Substitutions in a minibinder against a GFA family protein

The target is a GFA family protein from Gammaproteobacteria.

Target sequence: MPLKNIIKGQCSCGQCQFELEGEALFRIICHCNIFQQYNQGQYADNTIFKVKKMKLNDPESNIFEYHRLPKMVSRGRCSQCSMPTIEKFTLIPQANIVIIPNANLPKEYLLMQPAAHICCATKQSPINDNIKEINGDLTSQLVFTGLLFKSYFFGPINNH

Starting binder sequence: MSPAETRRLLRQAPEDRPLMLRMARAMNDYQLVRVELDNAGDPGRIRRDAALVRRSMAAIVPDNNRLFDELERSIRRAGRRAAQ

Every structure here is predicted, and every outcome comes from comparing modelled interfaces rather than from measurement.

Candidate 1. S56T ranks about the same as the parent, the best design so far, which here is the starting binder. Serine at this helix 2 position rests against target L142, and threonine does likewise with an extra methyl group. The substitution is not kept.

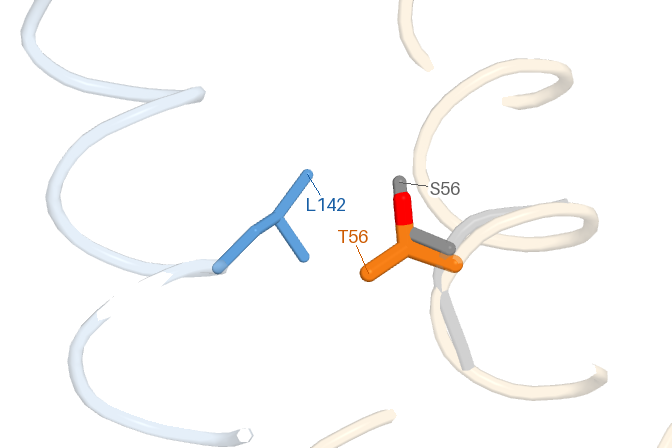
S56T beside target L142, with the old side chain in gray, the new one in orange and the target in blue. Only one of the repeated predictions is pictured each time, with dashes for its possible hydrogen bonds; some don't hold up in repeat predictions, and the text doesn't count them.

Candidate 2. D16I/V33F ranks far worse and is dropped. In the parent, these helix 1 residues meet target F153 and P70 respectively, but the candidate cannot be placed reliably on the target, so there are no new contacts to compare. Phenylalanine may be too bulky beside P70, or isoleucine may suit position 16 poorly.

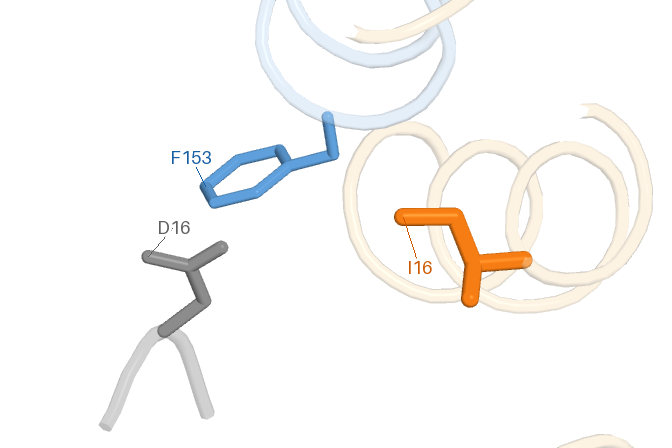
D16I near target F153, with the candidate laid onto the parent's pose.

Candidate 3. Q31F is predicted to boost binding. The glutamine in helix 1 hydrogen-bonds to target T145, whereas phenylalanine lies across target L138, Q141, L142 and T145. Covering this partly hydrophobic patch with a ring is probably worth more than the lost bond. This becomes the parent.

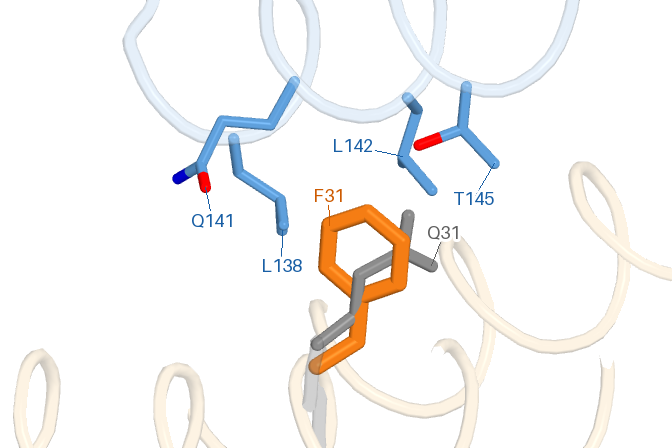
Q31F among target L138, Q141, L142 and T145.

Candidate 4. S56T, now alongside F31, leaves the ranking essentially unchanged. Either side chain touches target L142, and no contacts shift elsewhere. The parent keeps its serine.

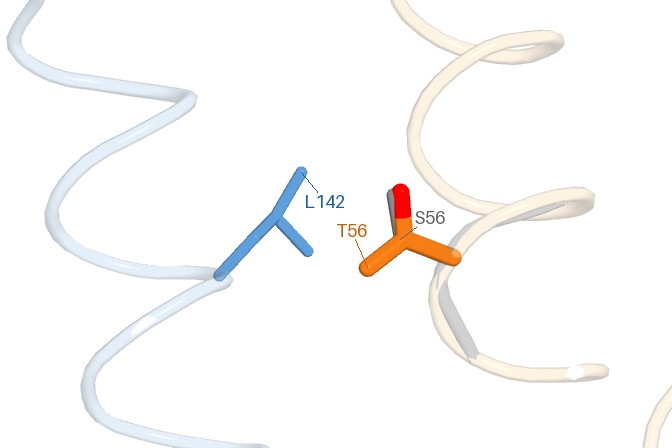
S56T next to target L142.

Candidate 5. M1Y/V61E is predicted to diminish binding sharply. In the binder's N-terminal loop, tyrosine retains methionine's contact with target F154 and adds a hydrogen bond to its backbone. In helix 2, V61 leans on target F149, but glutamate finds no stable partner, and binder M57 loses target T145. A charge beside this hydrophobic surface is a plausible cause, though neither substitution is tested alone. Both are discarded.

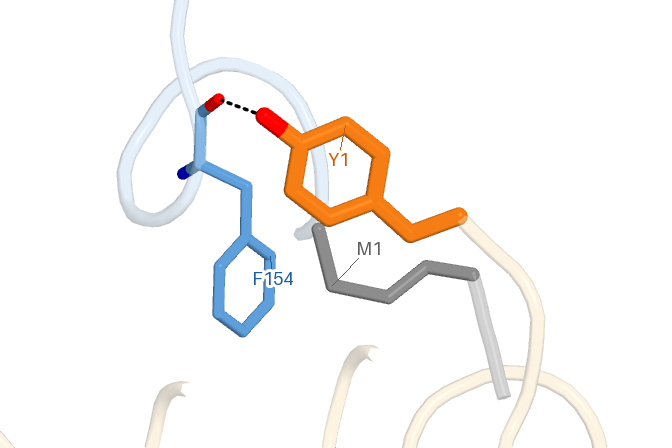
M1Y beside target F154.

Candidate 6. A58R/P62A ranks better and becomes the parent. Neither helix 2 position has a lasting target contact before or after. Nearby, however, binder N64 gains target F149 and F154, and binder L67 gains F154, while binder L9 and M20 lose F154 and binder F31 loses target L138. Proline disrupts helical hydrogen bonding, so removing it may let helix 2 settle differently, but the arginine could also contribute.

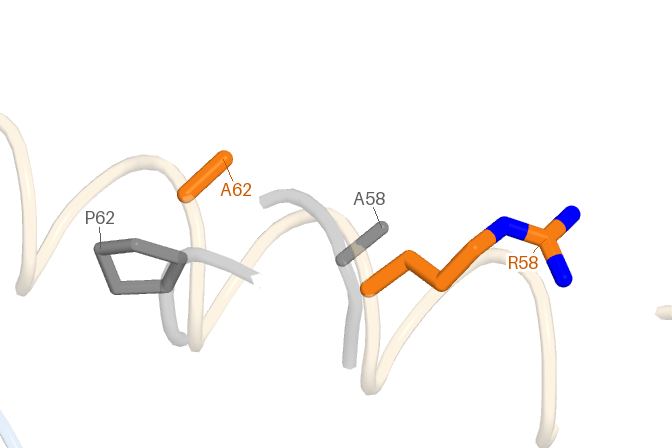
A58R/P62A, with no target residue close enough to be drawn.

Candidate 7. With P14A/S56T, predicted binding gets a boost, and both are carried forward. Position 14 in helix 1 stays off the target, position 56 still meets target L142, and binder N64 loses target F149, so the contacts do not explain the gain. Alanine may steady helix 1, and S56T alone has made little difference, but without a test of P14A by itself the credit belongs to the pair.

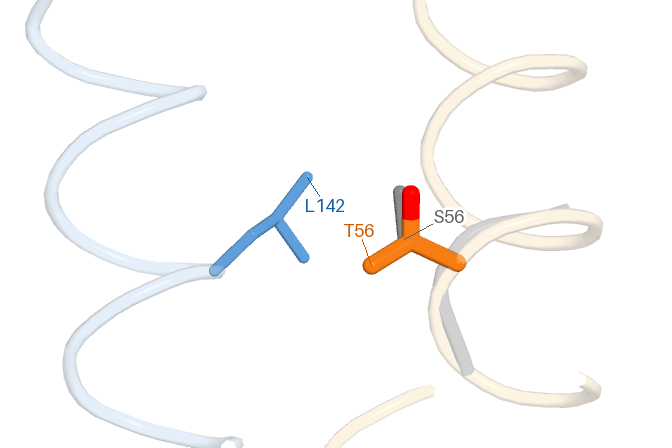
S56T and the neighbouring target L142.

Candidate 8. F31H/R34S ranks level with the parent. Histidine keeps the ring contacts with target Q141 and L142 and hydrogen-bonds to target T145. Serine stays against target P70, gives up arginine's bond to the target L69 backbone, and hydrogen-bonds to target R68 instead of placing a like charge near it. Binder D38 also forms a salt bridge with R68. The charges look better matched, but gains and losses may cancel, and the parent stays.

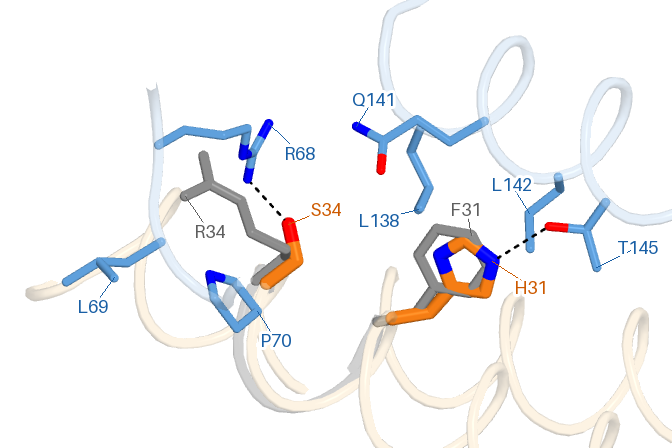
F31H/R34S with target R68, L69, P70, L138, Q141, L142 and T145.

Candidate 9. D16S/F31Y makes no clear difference to predicted binding and is not adopted. Serine touches target F153 as aspartate does. Tyrosine keeps target Q141 and L142, adding hydrogen bonds to the Q141 backbone and to target T145. Together with the histidine result, this suggests that a ring at position 31 matters more than its polar groups.

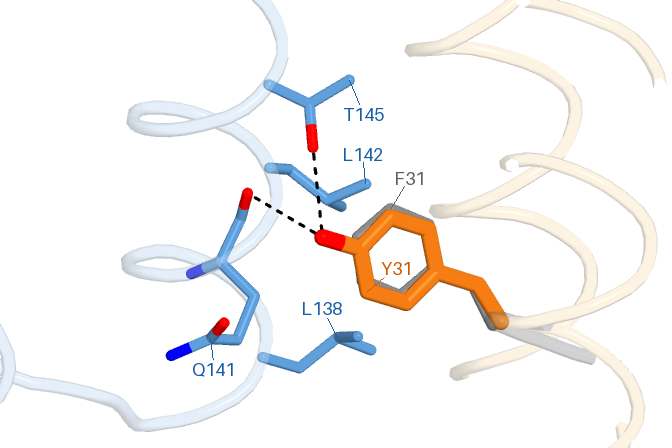
F31Y among target L138, Q141, L142 and T145.

Candidate 10. D16N ranks alongside the parent, which is retained. Asparagine has nearly the shape of aspartate and maintains the contact with target F153, so the negative charge appears dispensable. Elsewhere, binder L19 loses target Y152 and binder R34 loses its bond to the target L69 backbone, at no evident cost.

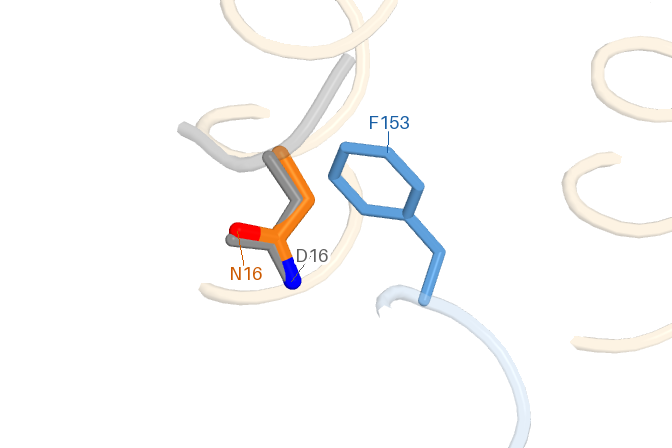
D16N beside target F153.

Candidate 11. For A59G/A78E, the ranking holds steady. Both positions are in helix 2 and lack a persistent target contact with either side chain. Glycine usually weakens a helix, but no penalty shows for this pair. Neither is kept.

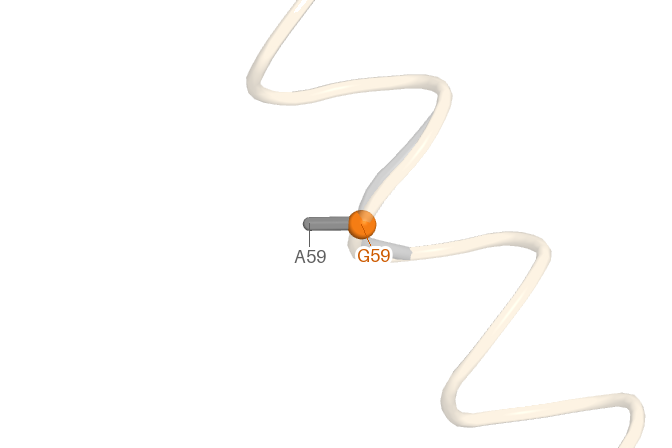
A59G, with no target residue near enough to be drawn.

Candidate 12. A26V/L67A neither boosts nor diminishes predicted binding appreciably. Valine in helix 1 meets target L91 and I92 just as alanine does, and in helix 2, alanine still reaches target F154 in place of leucine. A small side chain seems sufficient at either site. The parent is unchanged.

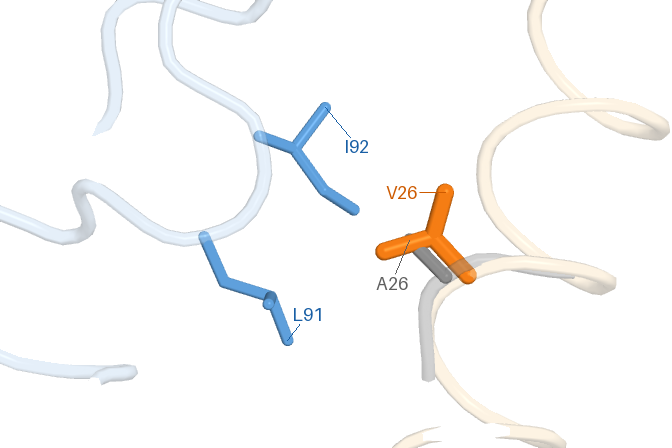
A26V against target L91 and I92.

Candidate 13. M23F/A26Y ranks about even with the parent. In helix 1, phenylalanine keeps methionine's contacts with target I92, F149 and F153 and extends to target A95 and Y152. Tyrosine holds I92 but loses target L91, while binder L19 and M27 lose target Y152 and M72 respectively. The larger rings appear to redistribute the packing without improving it, and they are left out.

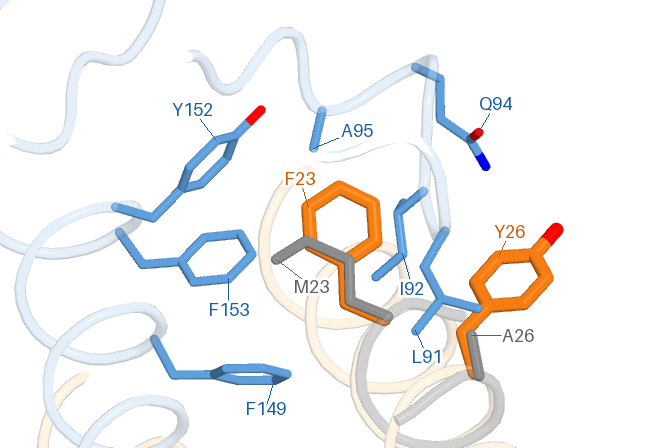
M23F/A26Y with target L91, I92, Q94, A95, F149, Y152 and F153.

Candidate 14. D16N/T56S has little effect on predicted binding. Position 16 still touches target F153, and the restored serine still touches target L142. This agrees with the separate tests at both positions and suggests that threonine's methyl is not essential. The parent keeps D16 and T56.

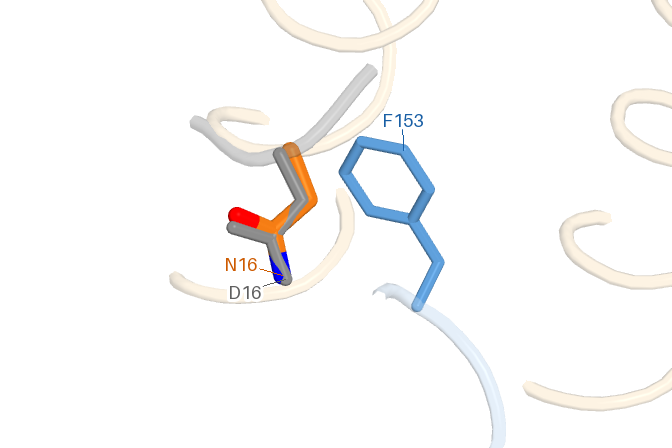
D16N next to target F153.

Candidate 15. A26L/L71F ranks no better or worse. Like tyrosine, leucine at position 26 keeps target I92 but loses target L91, which the smaller alanine and valine both reach. In helix 2, L71 only grazes target F154, and phenylalanine makes no consistent contact. The added bulk brings no apparent benefit and is not carried forward.

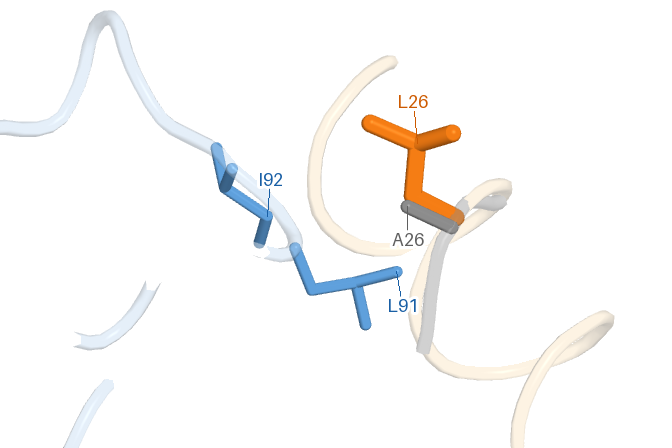
A26L near target L91 and I92.

Candidate 16. M57L leaves predicted binding roughly where it is. Methionine in helix 2 sits against target T145, whereas the shorter, branched leucine only brushes T145 and target L142. A close fit here seems to contribute little, and the parent keeps methionine.

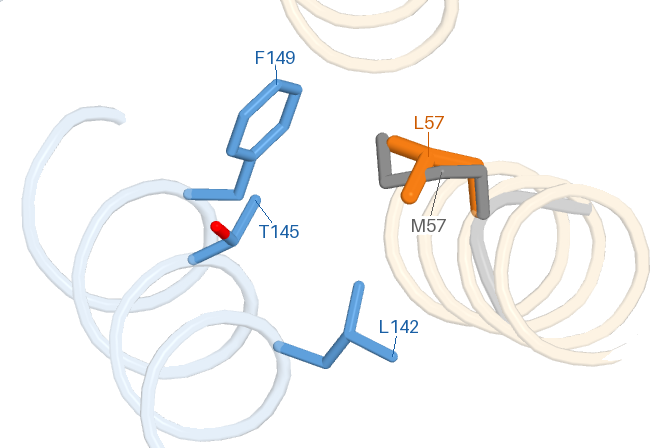
M57L with target L142, T145 and F149.

Candidate 17. L52M/L71D ranks on a par with the parent, so neither helix 2 substitution is kept. Leucine 52 touches target L142, and the longer methionine also reaches target L138 and T139. Aspartate gives up L71's marginal contact with target F154. As with phenylalanine at 71, that loss shows no clear cost, suggesting the position is peripheral.

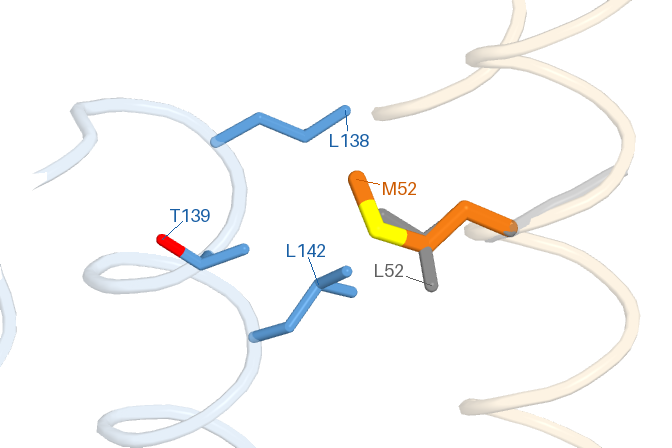
L52M among target L138, T139 and L142.

Candidate 18. L19R/F68I is close to neutral for predicted binding. In helix 1, arginine keeps target F153 but loses leucine's contact with target Y152, which binder M23 picks up. In helix 2, isoleucine keeps target F154 but loses phenylalanine's contact with F153. Overlapping neighbours may compensate around this aromatic patch. The parent stands.

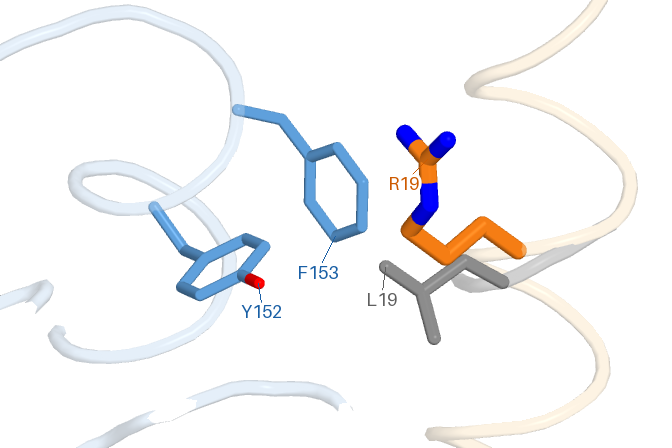
L19R near target Y152 and F153.

The best design overall is candidate 7, carrying P14A/Q31F/S56T/A58R/P62A. It ranks far better than the starting binder, and its interface is predicted with confidence.

Final binder sequence: MSPAETRRLLRQAAEDRPLMLRMARAMNDYFLVRVELDNAGDPGRIRRDAALVRRTMRAIVADNNRLFDELERSIRRAGRRAAQ

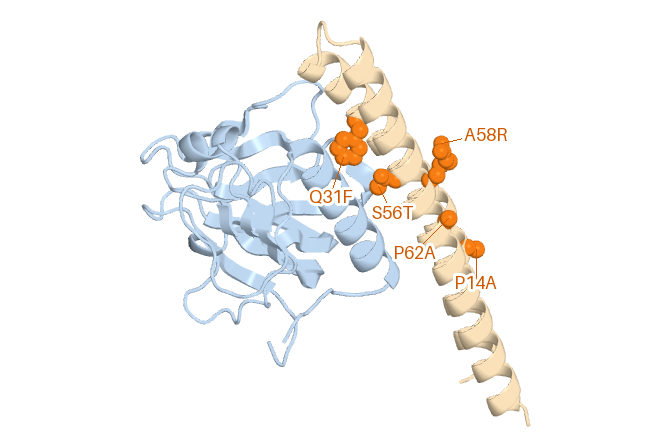
The final complex, with the target in pale blue, the binder in pale orange and the side chains that differ from the start as orange spheres.

For this target, the predictions favor broad hydrophobic coverage from both binder helices. In helix 1, M20, M23, A24 and M27 together cover target F149 and F153 and the surface around M72, F89 and I92, while Y30 and V33 meet target P70. Most of these are never varied, so their roles rest on modelled contacts. The clearest preference is for a ring at binder position 31, over target Q141, L142 and T145: phenylalanine ranks above glutamine, and histidine or tyrosine holds that level in combination with other substitutions.

In helix 2, binder L52, V53, T56, M57 and I60 follow the target surface from L138 to F149, and N64, L67 and F68 gather around target F154. Moderate, mostly nonpolar side chains serve here, with serine or threonine equally acceptable at 56. The predictions also favor the combinations that replace binder prolines 14 and 62 with alanine, although neither replacement is isolated.

Binder position 16 accepts small polar residues, position 26 needs nothing larger than alanine, and position 71 is permissive. Extra hydrogen bonds or salt bridges near target R68 and D137 bring no clear predicted gain. The combinations to avoid are D16I/V33F and M1Y/V61E. They argue for caution with bulk beside target P70 and negative charge beside target F149, though in each case the accompanying substitution could be responsible.